Target, an archaeal nicotinamidase: MRALLIIDMINDFVHPRGKLFIPQSRDILPNLSKVVDHFRKSNEEVIFICDSHIEGDKETEIWGNHALEGEWGSQIVEELKPNPRDRIILKRRYSAFLYTDLDLYLRERGINTLYLSGVATNVCVLYTAADAFMRGYEVKVIEDCVASFSKEDHEFAIKQMREILKAEIVRSEEICTQR

Starting design, a 68-residue minibinder: QRREDDPEYILRSQLEGLGDDEKIQAAYEALAAYPDNESARRYAIDVLEELLGGDHFTIMQLRRELPQ

Co-folded model of the target and the binder:
């Protein structure tokens, strides 16, 4: 059984007025929307993973205040509005697994294959892939549904996930033509 | 370089008539498109600062990466 993880597609990263806006994240939205629709139509799990910090979180020492809980910056972008059946999991660290209910949620549902999407390819996506690999999940990265600030860092992270984390690299079109 | 071919001039012309959100996106796209063009990058960062504020974290980082 499989799930789509949508990592940090929130206003602070994906809206042009966001505090840590990643311009390339706008380019992946059409592809990601199609994949989300495909998973919903197949009654497969759609899981939004969202940064939701409090002041003083360690990451704010590096990045400044961003994605603060309850603020606009931590809300999922309008283009991907959650469906009531979608799961939303809040995180305060890079990995979607660290100090969250994600692993428990996935195990209870017999989910063993994770399709990764969202931002940033070389940060939250990469570290989530690492945790998923070490926890025994099969990982697939949707390369046209992940984005980073830097093309170089994006390409390195894809290579790292493919070669070291044994992730399969797929495209949104391949997914959307599946039954 | 001719003015019409200058990335800074192209960006200035592109911004005419755009709303604020579209200007922000165009400025970030210019930073990605012209990584080696100092004048285009400085102008793009100036646009972002005007629209987002000088204390915006990403803008402060972008300015630190410019030559002095």
């Amino acid at each position: 059984m499989r799930a789509l993880l949508i990592i940090d597609m929130i206003n602070d990263f994906v809206h042009p007025r966001g505090k840590l806006f990643i311009p390339q994240s706008r380019d992946i939205l059409p592809n990601l929307s199609k994949v989300v629709d495909h998973f919903r139509k197949s009654n497969e799990e759609v899981i939004f993973i969202c940064d939701s910090h409090i002041e003083g979180d360690k990451e704010t020492e590096i990045w400044g205040n961003h994605a603060l809980e309850g603020e606009w910056g931590s809300q999922i972008v309008e283009e991907l509005k959650p469906n009531p059946r979608d799961r939303i999991i809040l995180k305060r660290r890079y990995s979607a697994f660290l100090y969250t209910d994600l692993d428990l949620y996935l195990r209870e549902r017999g989910i063993n294959t994770l399709y990764l999407s969202g931002v940033a390819t070389n940060v939250c996506v990469l570290y989530t892939a690492a945790d998923a690999f070490m926890r025994g999940y099969e990982v697939k990265v949707i390369e046209d549904c992940v984005a980073s600030f830097s093309k170089e860092d994006h390409e390195f992270a894809i290579k790292q996930m493919r070669e070291i984390l044994k992730a399969e690299i797929v495209r949104s079109e391949e997914i959307c033509t599946q039954r | 370089q001719r003015r019409e071919d200058d990335p800074e001039y192209i960006l200035r012309s592109q911004l005419e008539g755009l709303g604020d959100d579209e200007k922000i996106q165009a400025a970030y796209e210019a930073l990605a498109a012209y990584p080696d063009n100092e004048s285009a990058r400085r102008y793009a960062i100036d646009v972002l600062e005007e629209l987002l504020g000088g204390d915006h974290f990403t803008i402060m980082q972008l300015r630190r990466e410019l030559p002095q």

The site centred on a target loop running from H15 to F21, with P23, I62, W63 and G64 nearby. From the binder's second helix, D20 and D21 formed salt bridges with target R17, I24 packed against target P16 and R17, and Y28 lay on target F21 and P23. In the third helix, binder L51 made a backbone hydrogen bond to that same arginine, and L52 packed against it. In the fourth, binder H56 and T58 hydrogen-bonded to the target loop's backbone, while F57 rested on target L20, I62, W63 and G64.

All structures and binding outcomes described here are computational estimates, and none was measured. Each variant was compared with the reference, the best design up to that point, and every substitution refers to the binder.

E29R/A32Q/G54P was predicted to be advantageous and became the reference. None of these positions had previously held a steady contact. R29 now packed on target P23, hydrogen-bonded to its backbone and formed a salt bridge with target D27, while Q32 hydrogen-bonded to target Q24. P54 made no lasting contact, but binder Q25 settled against target P16 and F21. Replacing an acid with a base near D27 plausibly helped, although the substitutions were not tested separately.

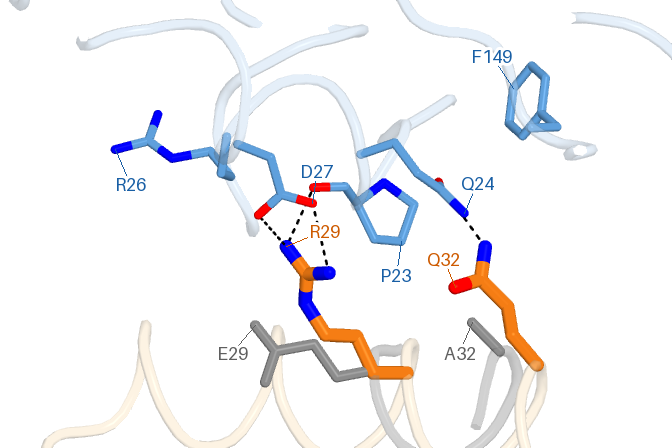
E29R and A32Q near target P23, Q24 and D27, with old side chains in gray, new ones in orange and target residues in blue. The close-ups each come from a single predicted structure, whose polar contacts are dashed; the text counts only contacts that most of the models share.

Predicted affinity fell sharply with Q25V/Y28I/Q32N, and no reliable binding pose emerged. Binder Q25 and Y28 had together covered target P16, F21 and P23, and Q32 had reached target Q24. All the replacements were shorter, so they may have been unable to span those gaps.

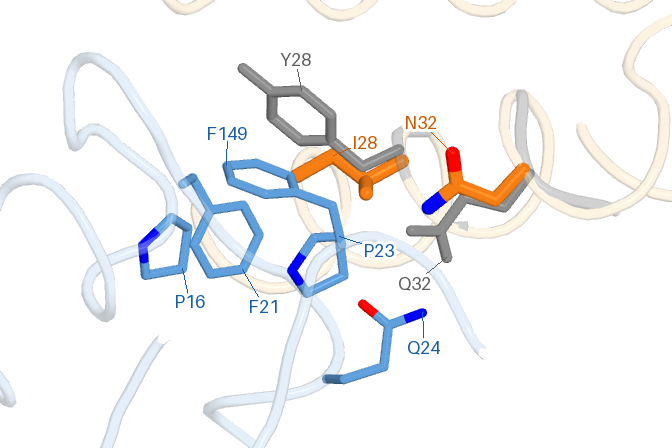
Y28I and Q32N, overlaid on the reference pose, near target F21, P23 and Q24.

Q25W/Y28F/L51I was predicted to be damaging. W25 kept target P16 but traded F21 for R26, F28 added target P16 to the tyrosine's contacts, and I51 only grazed target R17, where leucine had made a backbone hydrogen bond. The binder shifted, gaining some contacts but losing others, including its D20 salt bridge to target R17 and its R29 hydrogen bond to target P23. The new packing apparently did not repay those losses.

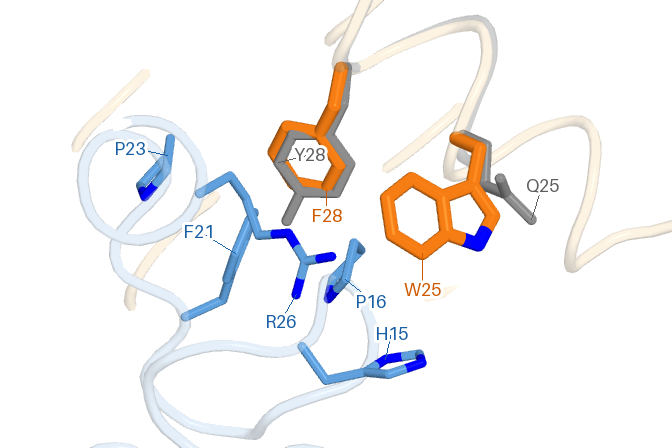
Y28F and Q25W near target P16, F21, P23 and R26, with the old binder overlaid on the new pose.

D20N/R29V/Q32R caused a large drop in predicted affinity and left the pose uncertain. It removed the charges that had paired with target R17 and D27, and replaced the glutamine bonded to target Q24. Losing salt bridges on both sides of the site was a likely cause.

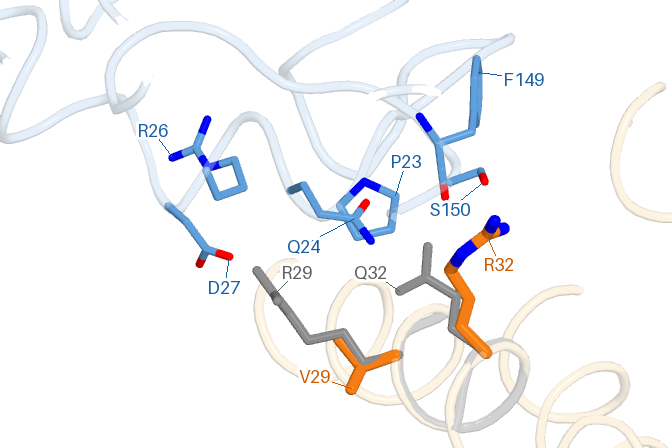
Q32R and R29V, overlaid on the reference pose, near target P23, Q24 and D27.

With Q25E/A33K/H56F, predicted affinity rose, and this variant became the reference. Position 25 moved from packing on target P16 and F21 to packing on F21 and R26. An acid may suit the neighbourhood of that arginine, though no salt bridge was seen. K33 made no steady contact, and F56 gave up the histidine's contacts with target G18 and K19, so the contacts explained the gain only in part.

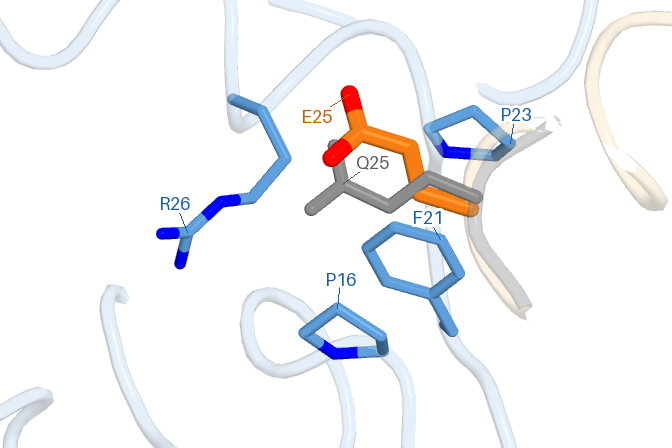
Q25E beside target P16, F21 and R26.

D21P/L52Q was predicted to be severely damaging. P21 still packed on target P16 but could not reproduce the aspartate's salt bridge to R17. Binder L52 had only brushed that arginine, and Q52 brushed target P16 and G18 instead. The pose shifted, and despite new contacts elsewhere, binder I24 also lost target R17. A looser hold on this arginine may have been the main cost.

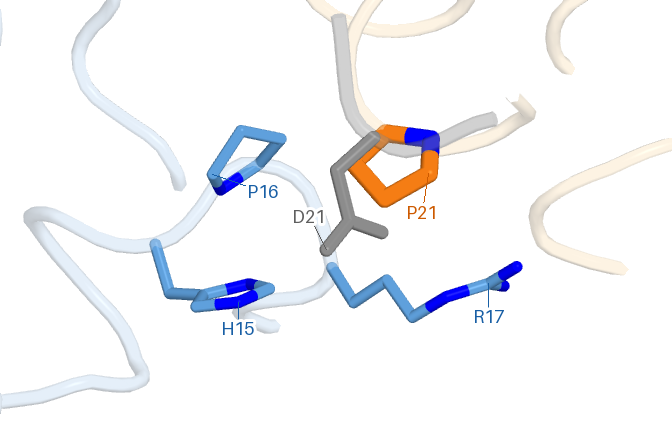
D21P beside target P16 and R17.

Predicted affinity also fell for I59R/R63I/P67L. R59 exchanged packing on target K19 for a hydrogen bond to the backbone of R17. I63 lost the arginine's hydrogen bond to the backbone of target F21, which a hydrocarbon side chain cannot supply, and L67 lost the proline's packing on target W63. The new bond seemed insufficient compensation.

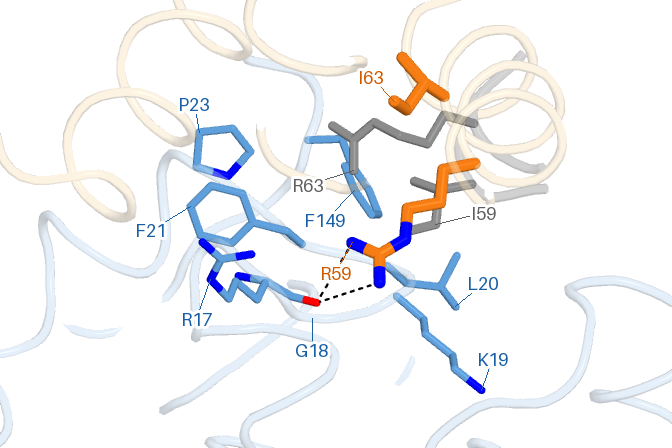
I59R and R63I near target R17, K19 and F21.

D21N/E25R/L52Y lowered predicted affinity steeply, with no dependable pose. It neutralised an acid paired with target R17, put a positive charge at the position that had packed on target F21 and R26, and enlarged a residue at the edge of R17. Both charge changes probably suited this arginine-bearing surface poorly.

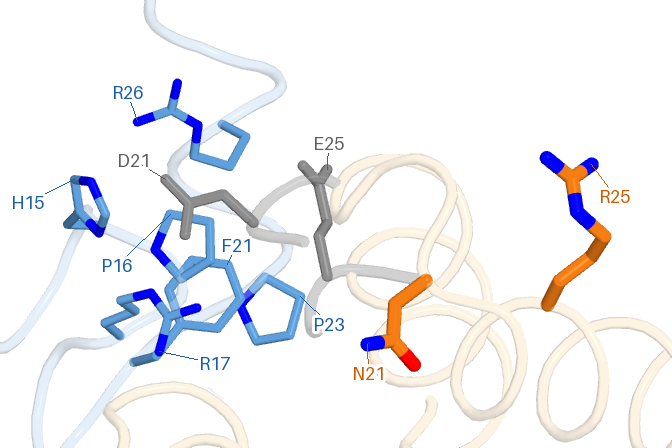
E25R and D21N, overlaid on the reference pose, near target R17, F21 and R26.

For R29Y/L62F/L66Y, the predicted damage was large. Y29 preserved the packing and backbone hydrogen bond at target P23, but offered D27 a hydrogen bond in place of a salt bridge. F62 lost the leucine's light contacts with target L20, W63 and G64, and Y66 lost the packing on target W63 and F149. Binder E25 also came away from target F21. Larger aromatic side chains thus brought no extra packing here.

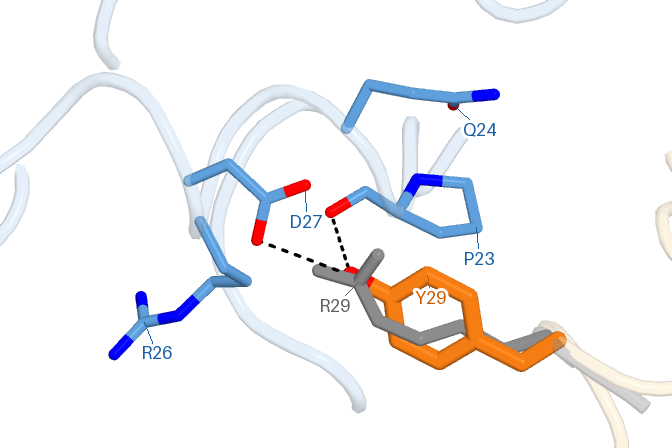
R29Y beside target P23 and D27.

A26T/N37S/I59V was predicted to be tolerated, with essentially no change, and the reference was retained. Positions 26 and 37 had no steady target contact before or after. The shorter V59 no longer packed on target K19, suggesting that this contact contributed little.

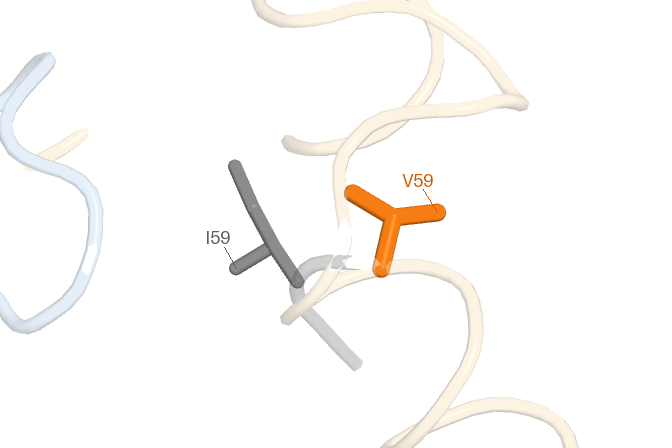
I59V, with the old binder overlaid on the new pose and no target residue close enough to be drawn.

Predicted affinity dropped heavily with D21N/L66R. N21 kept the packing on target P16 and hydrogen-bonded to R17, but the salt bridge was gone. R66 lost the leucine's contacts with target W63 and F149. Either the missing charge pair or the missing hydrophobic packing could have been responsible, or both.

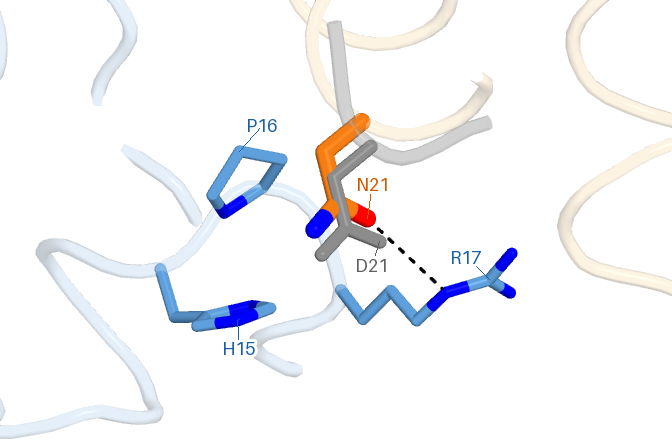
D21N beside target P16 and R17.

E25Q/L51K/L66F was predicted to be strongly damaging and gave no convincing pose. It removed the acid near target R26, placed a lysine at the position whose backbone bonded to target R17, and enlarged the leucine lying on target W63 and F149. Glutamine at 25 had supported a pose in earlier references, so suspicion fell more on the other substitutions, including possible repulsion between K51 and the target arginine.

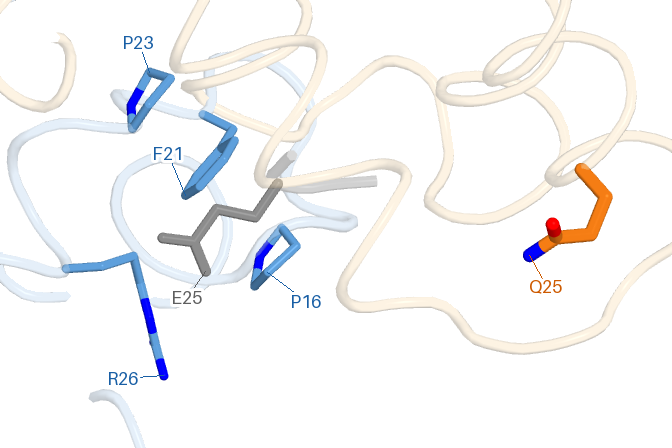
E25Q, overlaid on the reference pose, near target F21 and R26.

E25Y/Q68H sent predicted affinity far below the reference. Y25 retained target F21 and R26, added packing on P23 and hydrogen-bonded to D27, while H68 lost a faint contact with target S150. However, binder R29 lost its hydrogen bond to the backbone of target P23. The tyrosine may have intruded on the arginine's territory, illustrating how a residue can gain contacts while the design as a whole suffers.

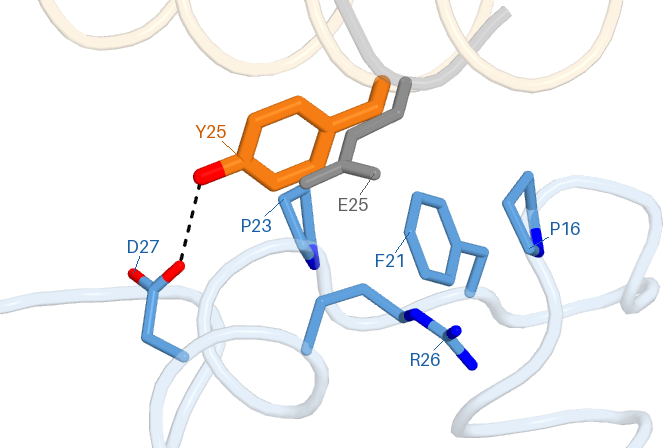
E25Y among target F21, P23, R26 and D27.

A large predicted loss followed D20Y/I24V/L62K, for which no pose could be trusted. In the reference, binder D20 lightly touched target R17, I24 packed on target P16 and R17, and L62 skimmed target L20, W63 and G64. Removing an acid, trimming a packing residue and adding charge by a nonpolar patch were all plausible costs, but could not be told apart.

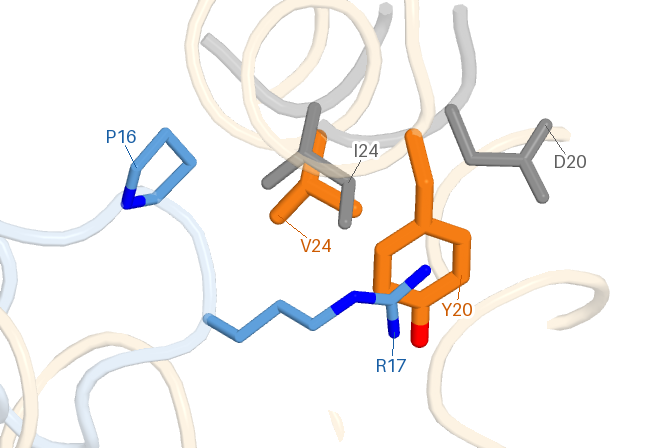
I24V and D20Y, overlaid on the reference pose, near target P16 and R17.

P67Y/Q68K left predicted affinity about level, so it was not carried forward. Y67 packed on target F149 where proline had packed on W63, K68 lost the faint contact with target S150, and binder L62 gained target K19. The end of the binder seemed able to exchange one aromatic partner for another.

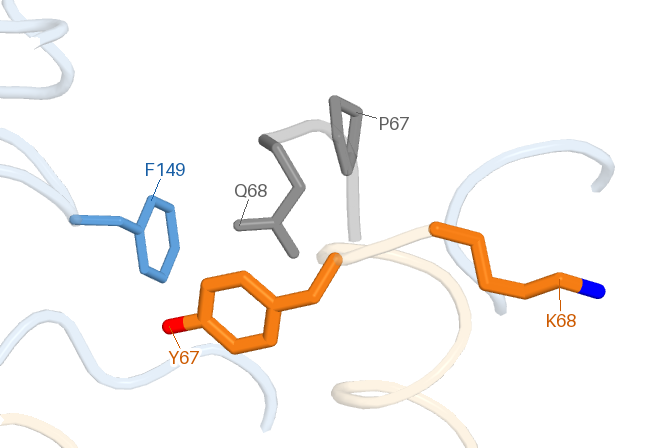
P67Y and Q68K near target F149, with the old binder overlaid on the new pose.

D21W/L52F/Q68Y was predicted to be highly damaging, and its pose was unresolved. Aromatic rings replaced the aspartate paired with target R17 and the residues that had grazed target R17 and S150. As in the other variants at position 21, the loss of the acid was a likely contributor.

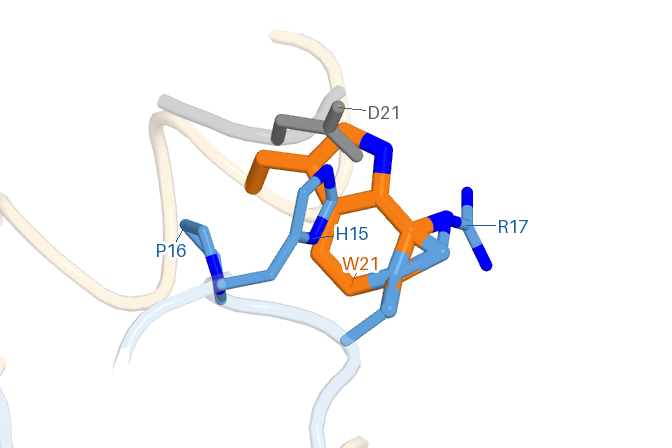
D21W near target P16 and R17.

Predicted affinity fell far with Y28L/R29Y, again without a credible pose. The variant removed the ring that had lain on target F21 and P23, along with the charge paired with target D27. Tyrosine at 29 had still allowed a pose in an earlier variant, hinting that the ring at 28 mattered for seating the helix.

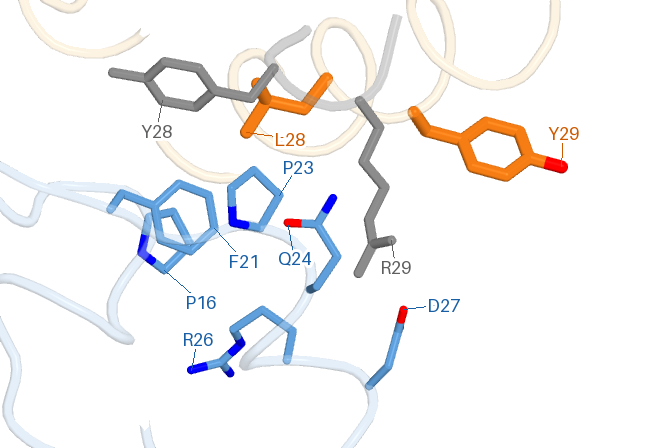
Y28L and R29Y near target F21, P23 and D27.

D20E/Q61K was predicted to be advantageous and became the reference. Where D20 had only just reached target R17, the longer E20 formed a salt bridge. K61 made no steady contact, like the glutamine before it, but binder L62 gained packing on target K19, and binder E65 on target W63. The glutamate's extra reach was the most direct explanation, although it was not tested alone.

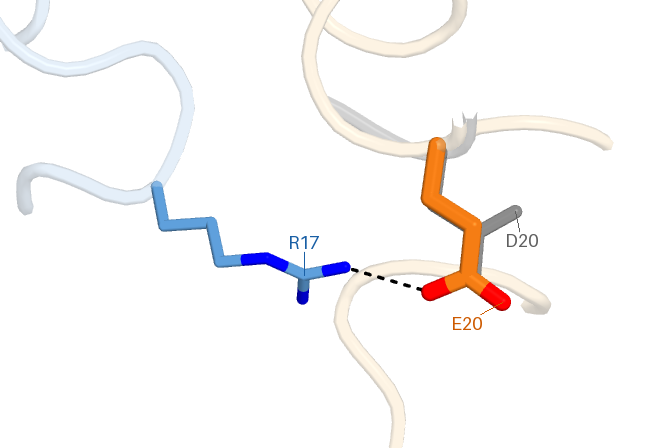
D20E beside target R17.

This was the best design overall, with a confidently modelled interface and a predicted affinity far above that of the start. It carried E29R/A32Q/G54P, Q25E/A33K/H56F and D20E/Q61K.

Final design: QRREDDPEYILRSQLEGLGEDEKIEAAYRALQKYPDNESARRYAIDVLEELLGPDFFTIMKLRRELPQ

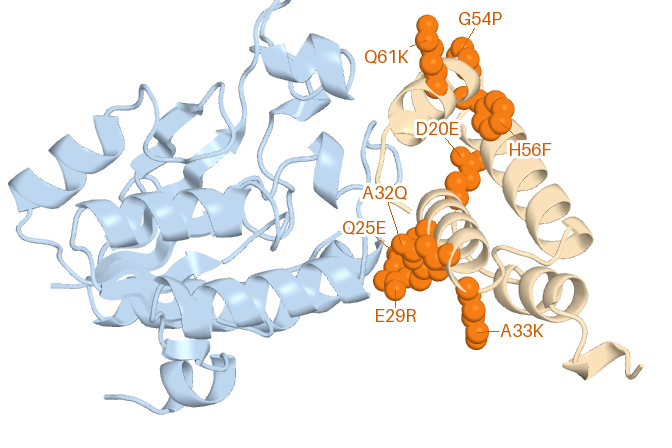
The whole final complex, with the target in pale blue, the binder in pale orange and side chains that differ from the start as orange spheres.

The predictions favored a binder that held target R17 with acids at 20 and 21, preferably glutamate at 20, supported by I24, L52 and the backbone of L51. Along the second helix, they favored glutamate at 25 near target R26, an aromatic ring at 28 on target F21, arginine at 29 for target P23 and D27, and glutamine at 32 for target Q24. Toward the binder's end, they favored R63 for the backbone of target F21, leucine at 62, and leucine at 66 against target L20, W63 and F149, with more freedom at 59, 67 and 68.

The changes to avoid, by these predictions, were removing the charges paired with target R17 or D27, putting a large aromatic or a base at 25, replacing the ring at 28 with an aliphatic side chain, and introducing bulk or charge at 62 or 66. Because substitutions always came in groups, each single-position preference remained an inference.